Client: The target is 3-hydroxyacyl-ACP dehydratase from Bacteroidota.

Target sequence: MLHDNLYKIDAFTNVDGKIEASLTIDAAHKIFEGHFPGQPVLPGVCMMQIFKELLEKANGQKLFMYQADSSKFLSMVDPHQTRRLNFVIDYTSTEGYIKANGILKSEDVTFLKLSNCSFKVEIN

Starting nanobody, numbered sequentially rather than by an antibody scheme: EVQLVESGGGLVQPGRSLTLSCAASGFTSSVGLMGWYRQAPGKQRELVAAIDGEATKYADSVKGRFTISRDNAKNSIYLQMNSLRPEDTALYYCAAFDNSKLKLYWGQGTQVTVSS

Structure prediction before any mutation:
Amino acid sequence: MLHDNLYKIDAFTNVDGKIEASLTIDAAHKIFEGHFPGQPVLPGVCMMQIFKELLEKANGQKLFMYQADSSKFLSMVDPHQTRRLNFVIDYTSTEGYIKANGILKSEDVTFLKLSNCSFKVEIN
Amino acid sequence: EVQLVESGGGLVQPGRSLTLSCAASGFTSSVGLMGWYRQAPGKQRELVAAIDGEATKYADSVKGRFTISRDNAKNSIYLQMNSLRPEDTALYYCAAFDNSKLKLYWGQGTQVTVSS
């Protein structure tokens, strides 16, 4: 769980299968000591985890990603230069399954584009 | 065990080009961000270029002259260094971040010397 650890949610809406979230990354987080020394960069796997956590928040259920048609890391996030990130997610929900697209961006810069990511509801 | 092996360094004249290679082996999980650092005598190690997927980042001093690329099939990254200058003289290190261990691994380095 990276929420309230690596990032906080500044704003969140979920209307008709569209999530819009504004996020702030904790630039002082210890992960940036090693990723990369002298030049902090938000890891791509953290962006994927944030995507999953936002979908879980919107749907009230824990999820497991089992497929993605495309995941493109287009630009690197420097948490000291990019104060606010926006995650825009479009999803559809069918009993036990979620299919979603996502874009992580700031102003005119796109950092991550996800296409046709498939999630299964995790059962305890 | 994780290993990063650099190659392609050498002595070249100013204005010439070199290509550095780094072969990564021994990773059991996905390798995320990879990059090149350099260290000149008496200076701190500095980032030169980094790559993760299609995203790239360059130090201001090398933008437009150096290009980082990645061959996922060979688990390798490359640094094409064009229009070399004497201030590019340094020991160049490959670095790779293991996403599962949250640990940065370093190669032994390859020397680049730019001199008339």

Consultant: All structures and binding changes here are computed predictions, unconfirmed by measurement.

Client: The first step changes the binder's CDR2: Ile51 to Leu, Glu54 to Tyr and Ala55 to Lys. What happens?

Consultant: It ranks far lower, so the start remains the parent. There, the backbones of Glu54 and Ala55 hydrogen-bond to the backbone of target Phe73, Ala55 nestles against target Leu74, Ser75 and Met76, and Ile51 only grazes that methionine. The mutant cannot be placed reliably. Lysine may crowd the paired backbones, but no mutation is tested alone.

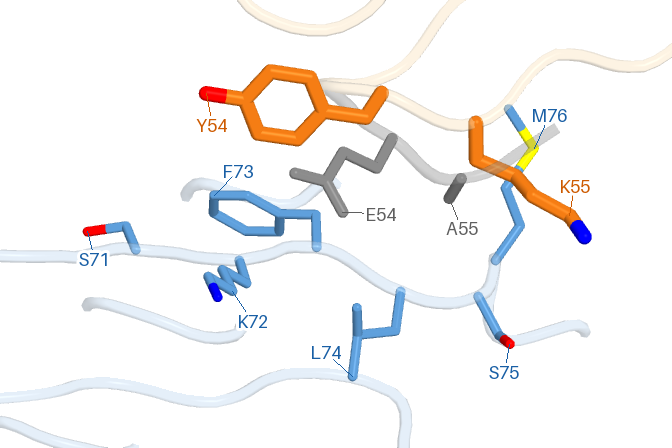
Ala55 to Lys and Glu54 to Tyr near target Phe73 to Met76, with old side chains gray, new ones orange and target residues blue. In every panel, a dashed line is a polar contact in that particular model; the text follows the consensus of the predictions, so the two can differ.

Client: What about Lys57 to Phe, also in CDR2?

Consultant: Predicted binding is greatly reduced, and lysine stays. It lies against target Gln39 and Met76, where a rigid, uncharged ring may fit poorly, though there is no dependable model of the mutant to show this.

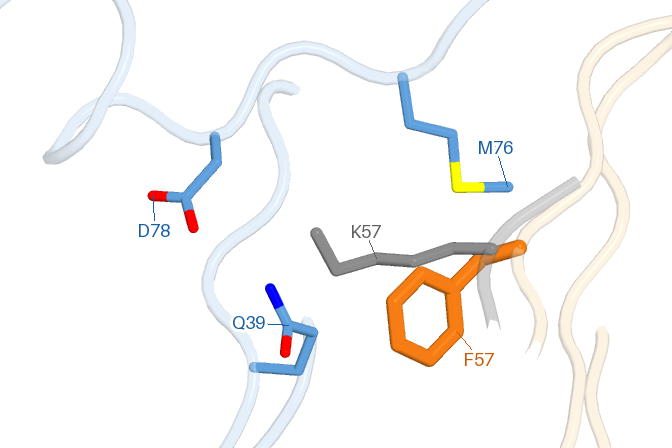
Lys57 to Phe beside target Gln39, Met76 and Asp78.

Client: And Leu104 to Tyr, in CDR3?

Consultant: This ranks higher and becomes the parent. Leucine rests on target Phe36 and Pro37, whereas tyrosine hydrogen-bonds to the backbone of target Val41. Binder Phe97 also gains contact with target Ile31. These gains apparently outweigh the costs: binder Leu33 and Ala50 leave target Phe36, and binder Tyr37 loses its hydrogen bond to target Pro37.

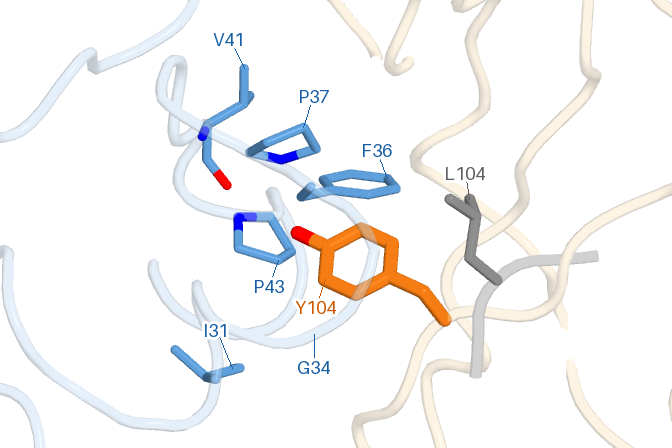
Leu104 to Tyr with target Phe36, Pro37 and Val41.

Client: How does Phe97 to Trp, in the same loop, fare?

Consultant: The calculation disfavors it, so the parent is unchanged. Both rings touch target Ile31 and Pro43, but tryptophan trades target Val45 for Cys46. The larger ring may sit less comfortably in this hydrophobic patch.

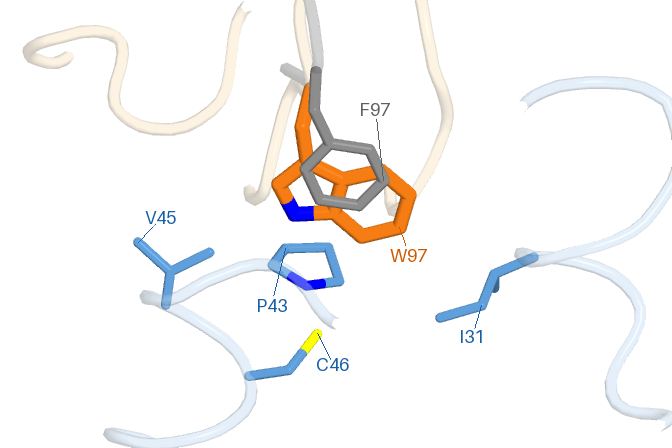
Phe97 to Trp among target Ile31, Pro43, Val45 and Cys46.

Client: What does Tyr104 to Ile do?

Consultant: It is predicted to destabilize the complex and is dropped. Isoleucine touches target Gly34 but has no hydroxyl to bond with the backbone of target Val41. Binder Asp52 also loses contact with target Phe73, and either loss could contribute.

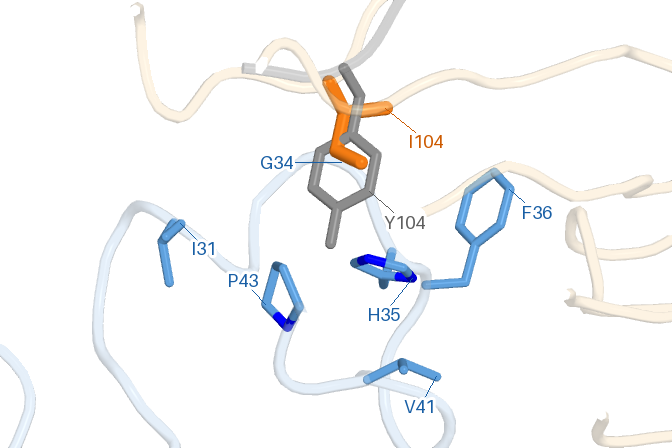
Tyr104 to Ile near target Gly34 and Val41.

Client: Suppose Asp52 to Ile and Glu54 to Arg, in CDR2, come with Tyr104 to Ser?

Consultant: That design ranks far below the parent and is discarded. In the parent, Asp52, Glu54 and Tyr104 hydrogen-bond to the target backbone at Gly44, Phe73 and Val41, respectively. An isoleucine side chain cannot hydrogen-bond and serine has little reach, but without a trustworthy mutant structure, these are only possible causes.

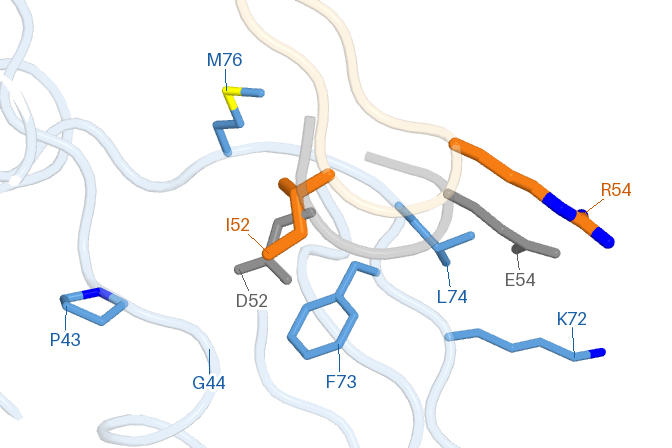
Asp52 to Ile and Glu54 to Arg near target Gly44, Lys72 and Phe73.

Client: And Leu33 to Phe in CDR1, together with Ile51 to Leu and Phe97 to Thr?

Consultant: The calculation strongly disfavors the set, and none is kept. In the parent, Leu33 touches target Val41, Pro43 and Met76, while Phe97 covers target Ile31, Pro43 and Val45. Enlarging one and shrinking the other could spoil this hydrophobic fit, although no clear binding arrangement emerges and the effects cannot be separated.

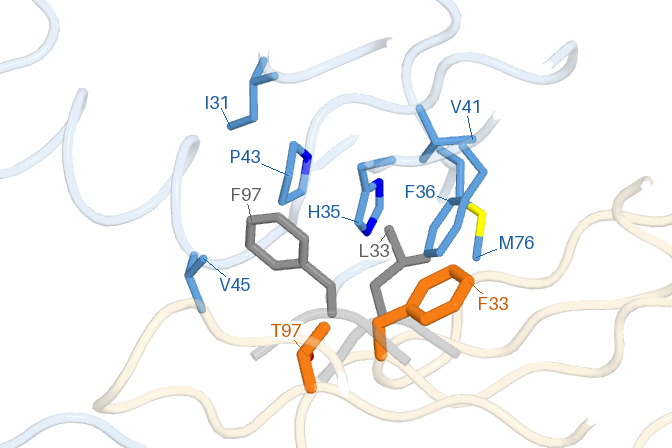
Leu33 to Phe and Phe97 to Thr with target Ile31, Val41, Pro43, Val45 and Met76.

Client: What comes of Asp52 to Asn, Phe97 to Asp and Tyr104 to Ile?

Consultant: Predicted binding is sharply reduced, so the parent stands. The binder shifts: Asn52 touches target Phe73 but lacks the bond to Gly44, Asp97 leaves the hydrophobic patch to hydrogen-bond with target His35, and Ile104 exchanges the bond to target Val41 for contact with His35 and Phe36. The new contacts apparently cannot replace the lost bonds and aromatic packing.

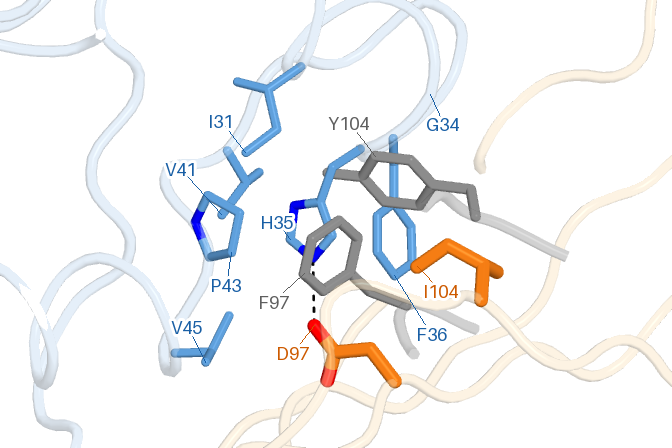
Tyr104 to Ile and Phe97 to Asp near target His35, Phe36 and Val41.

Client: How about Asn99 to Ile, in CDR3?

Consultant: Predicted binding is essentially unchanged, and asparagine stays. Isoleucine keeps the contact with target Val45 and reaches Cys46 and Gln49 too. Meanwhile, binder Leu33 loses target Met76 and binder Asp52 loses target Phe73, so gains and losses may cancel.

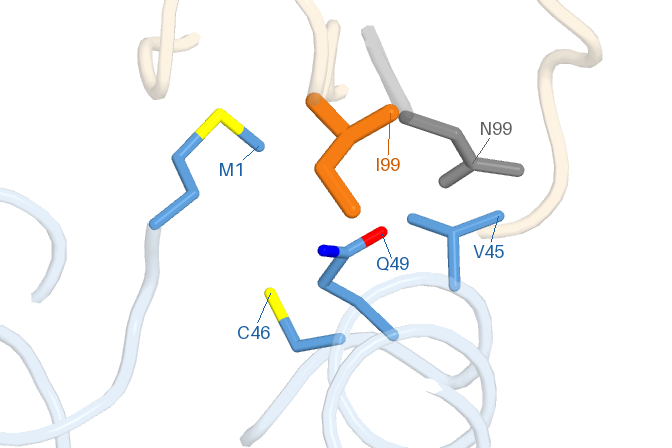
Asn99 to Ile near target Val45, Cys46 and Gln49, with the old binder overlaid on the new pose.

Client: What about Asp52 to Glu?

Consultant: The calculation favors it, and Glu52 joins the parent. Both acids hydrogen-bond to the backbone of target Gly44 and touch Phe73, so the contacts do not explain the gain. The extra methylene might let the carboxylate reach its partner with less strain.

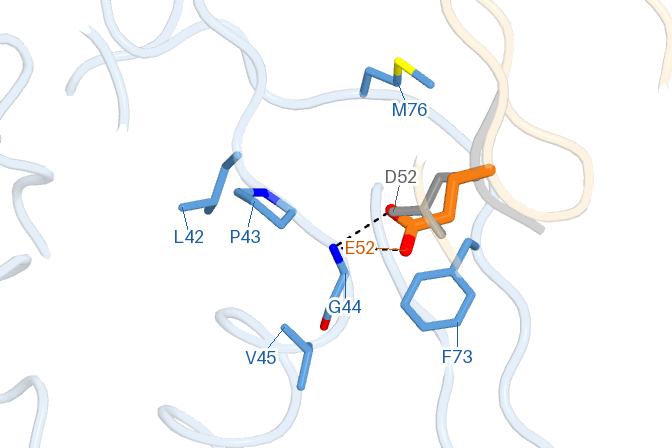
Asp52 to Glu beside target Gly44 and Phe73.

Client: This step combines Ser29 to Gly and Val31 to Ile, in CDR1, with Phe97 to Trp. How does it rank?

Consultant: It ranks higher, and all three carry forward. Neither CDR1 position contacts the target steadily, before or after. The binder shifts, and Trp97 keeps target Ile31 while exchanging Pro43 and Val45 for Gly34, His35 and Phe36. Binder Tyr37 regains its bond to the backbone of target Pro37, though binder Lys57 loses a salt bridge to target Asp78. Since tryptophan is disfavored in the earlier parent, its value may depend on Glu52, the CDR1 mutations or both.

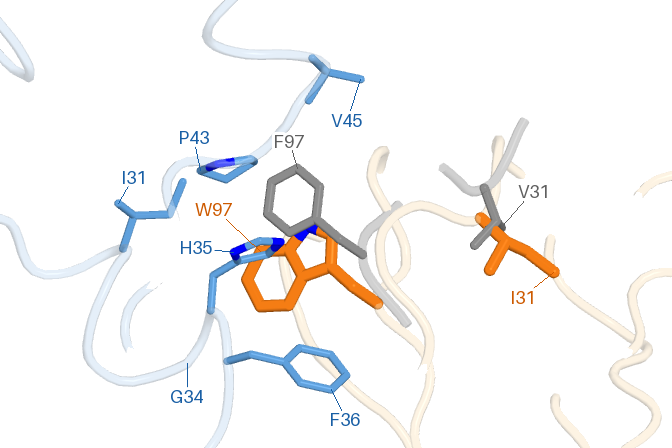
Phe97 to Trp and Val31 to Ile, shown with target Ile31, Gly34, His35 and Phe36.

Client: What does Gly53 to Trp do in CDR2?

Consultant: It ranks lower, so glycine remains. Glycine only brushes target Phe73, whereas tryptophan lies against it, and binder Glu54 gains a hydrogen bond to its backbone. Those additions do not account for the decline; perhaps the loop benefits from glycine's backbone freedom.

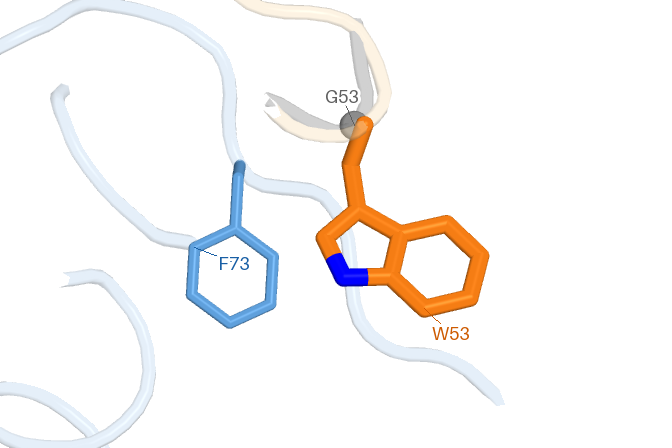
Gly53 to Trp next to target Phe73.

Client: And changing Trp97 to Phe on its own?

Consultant: Predicted binding is reduced, and tryptophan is retained. The binder shifts, with phenylalanine returning to target Pro43 and Val45 and leaving Gly34, His35 and Phe36. Binder Tyr37 again loses its bond to target Pro37. This isolates a benefit of Trp97 in this parent, plausibly from holding the binder against that target loop.

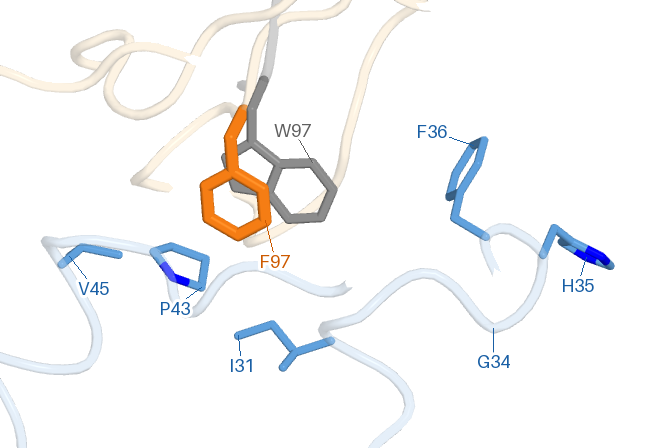
Trp97 to Phe among target Gly34, His35, Phe36, Pro43 and Val45.

Client: How does Asn99 to Ala fare?

Consultant: It is predicted to destabilize the complex greatly and is not kept. Alanine still touches target Val45, but the binder moves: its Leu33 loses target His35 and Phe36, and its Tyr37 loses the bond to target Pro37. Since isoleucine is tolerated in an earlier parent, side-chain size may matter more here than the amide.

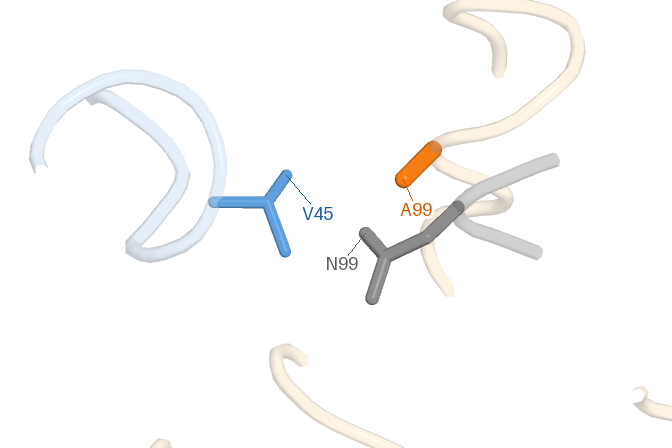
Asn99 to Ala beside target Val45.

Client: What about Tyr104 to Phe?

Consultant: The calculation disfavors it, so tyrosine stays. In this parent, Tyr104 rests on target Gly34 and Pro37, without its earlier bond to Val41. Phenylalanine keeps those contacts and adds target Phe36, which binder Trp97 loses. The hydroxyl seems useful, but no lost hydrogen bond explains why.

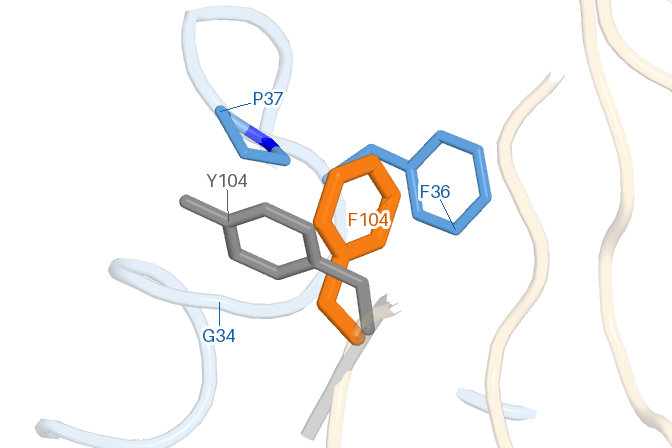
Tyr104 to Phe with target Gly34, Phe36 and Pro37.

Client: And Lys57 to Thr?

Consultant: This ranks far lower and is set aside. Threonine keeps the contact with target Met76 but loses Gln39. As phenylalanine also fares badly, the site may need lysine's flexible reach, its charge or both.

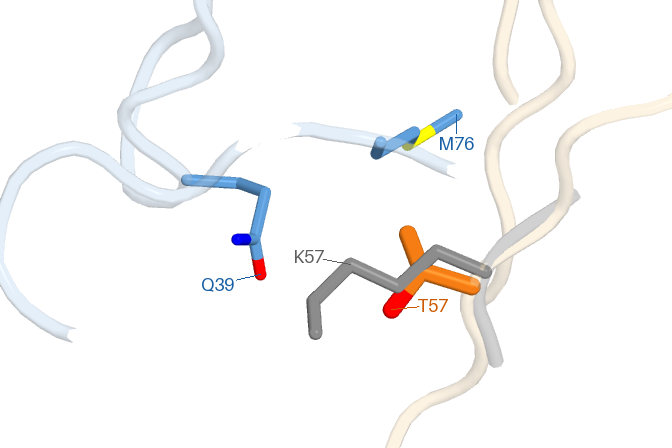
Lys57 to Thr beside target Gln39 and Met76.

Client: What happens with Ala55 to Phe?

Consultant: Predicted binding is greatly reduced, and alanine stays. No reliable complex emerges for the mutant. Alanine fits against target Leu74, Ser75 and Met76 while its backbone pairs with target Phe73. A bulky ring probably forces the backbones apart, which would also fit the earlier step containing Lys55.

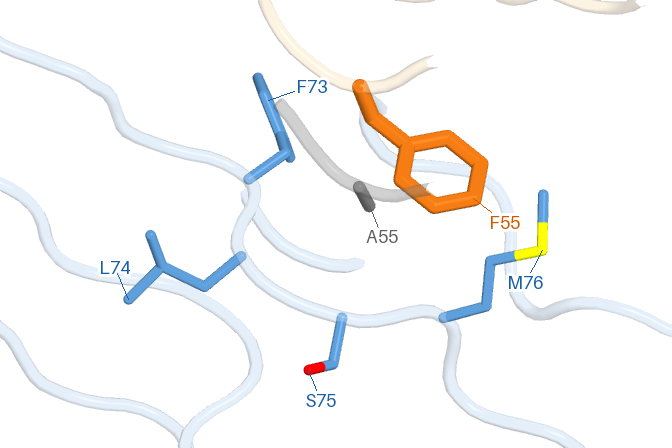
Ala55 to Phe near target Phe73, Leu74, Ser75 and Met76.

Client: Which design is best overall?

Consultant: The one carrying Ser29 to Gly, Val31 to Ile, Asp52 to Glu, Phe97 to Trp and Leu104 to Tyr. It ranks far higher than the start, and its interface is modelled with confidence.

Its sequence: EVQLVESGGGLVQPGRSLTLSCAASGFTGSIGLMGWYRQAPGKQRELVAAIEGEATKYADSVKGRFTISRDNAKNSIYLQMNSLRPEDTALYYCAAWDNSKLKYYWGQGTQVTVSS

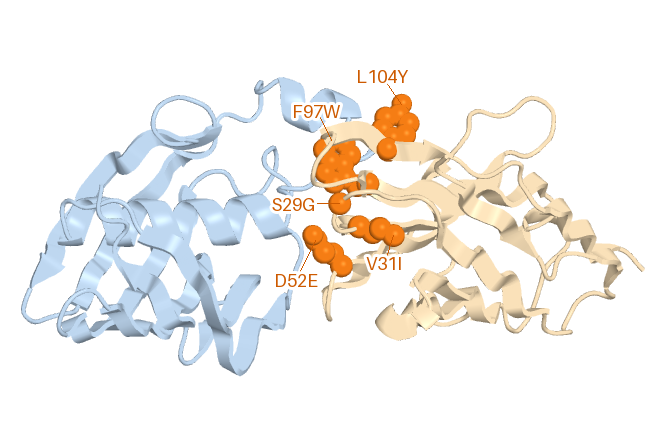
The whole final complex, with the target pale blue, the binder pale orange and side chains that differ from the start as orange spheres.

Client: What does this target want from a binder?

Consultant: The predictions favor a CDR2 that lies close to the target backbone. Binder positions 54 and 55 pair with target Phe73, with small residues preferred at 53 and 55. Glutamate at 52 bonds to target Gly44, and a long, flexible lysine at 57 spans target Gln39 and Met76.

They also favor hydrophobic and aromatic cover for the target loop from Gly34 to Pro37, supplied by binder Leu33, Trp97 and Tyr104, with framework Tyr37 and Trp106. Tyrosine outranks leucine, isoleucine and phenylalanine at 104, while tryptophan is preferred at 97 only in the later setting of Glu52, Gly29 and Ile31. Binder position 99 appears to need a medium-sized side chain against target Val45.

The calculations argue against bulk at 53 or 55, threonine or phenylalanine at 57, and alanine at 99. They also give no reason to add contacts for their own sake, since a side chain that touches more of the target can rank the same or lower.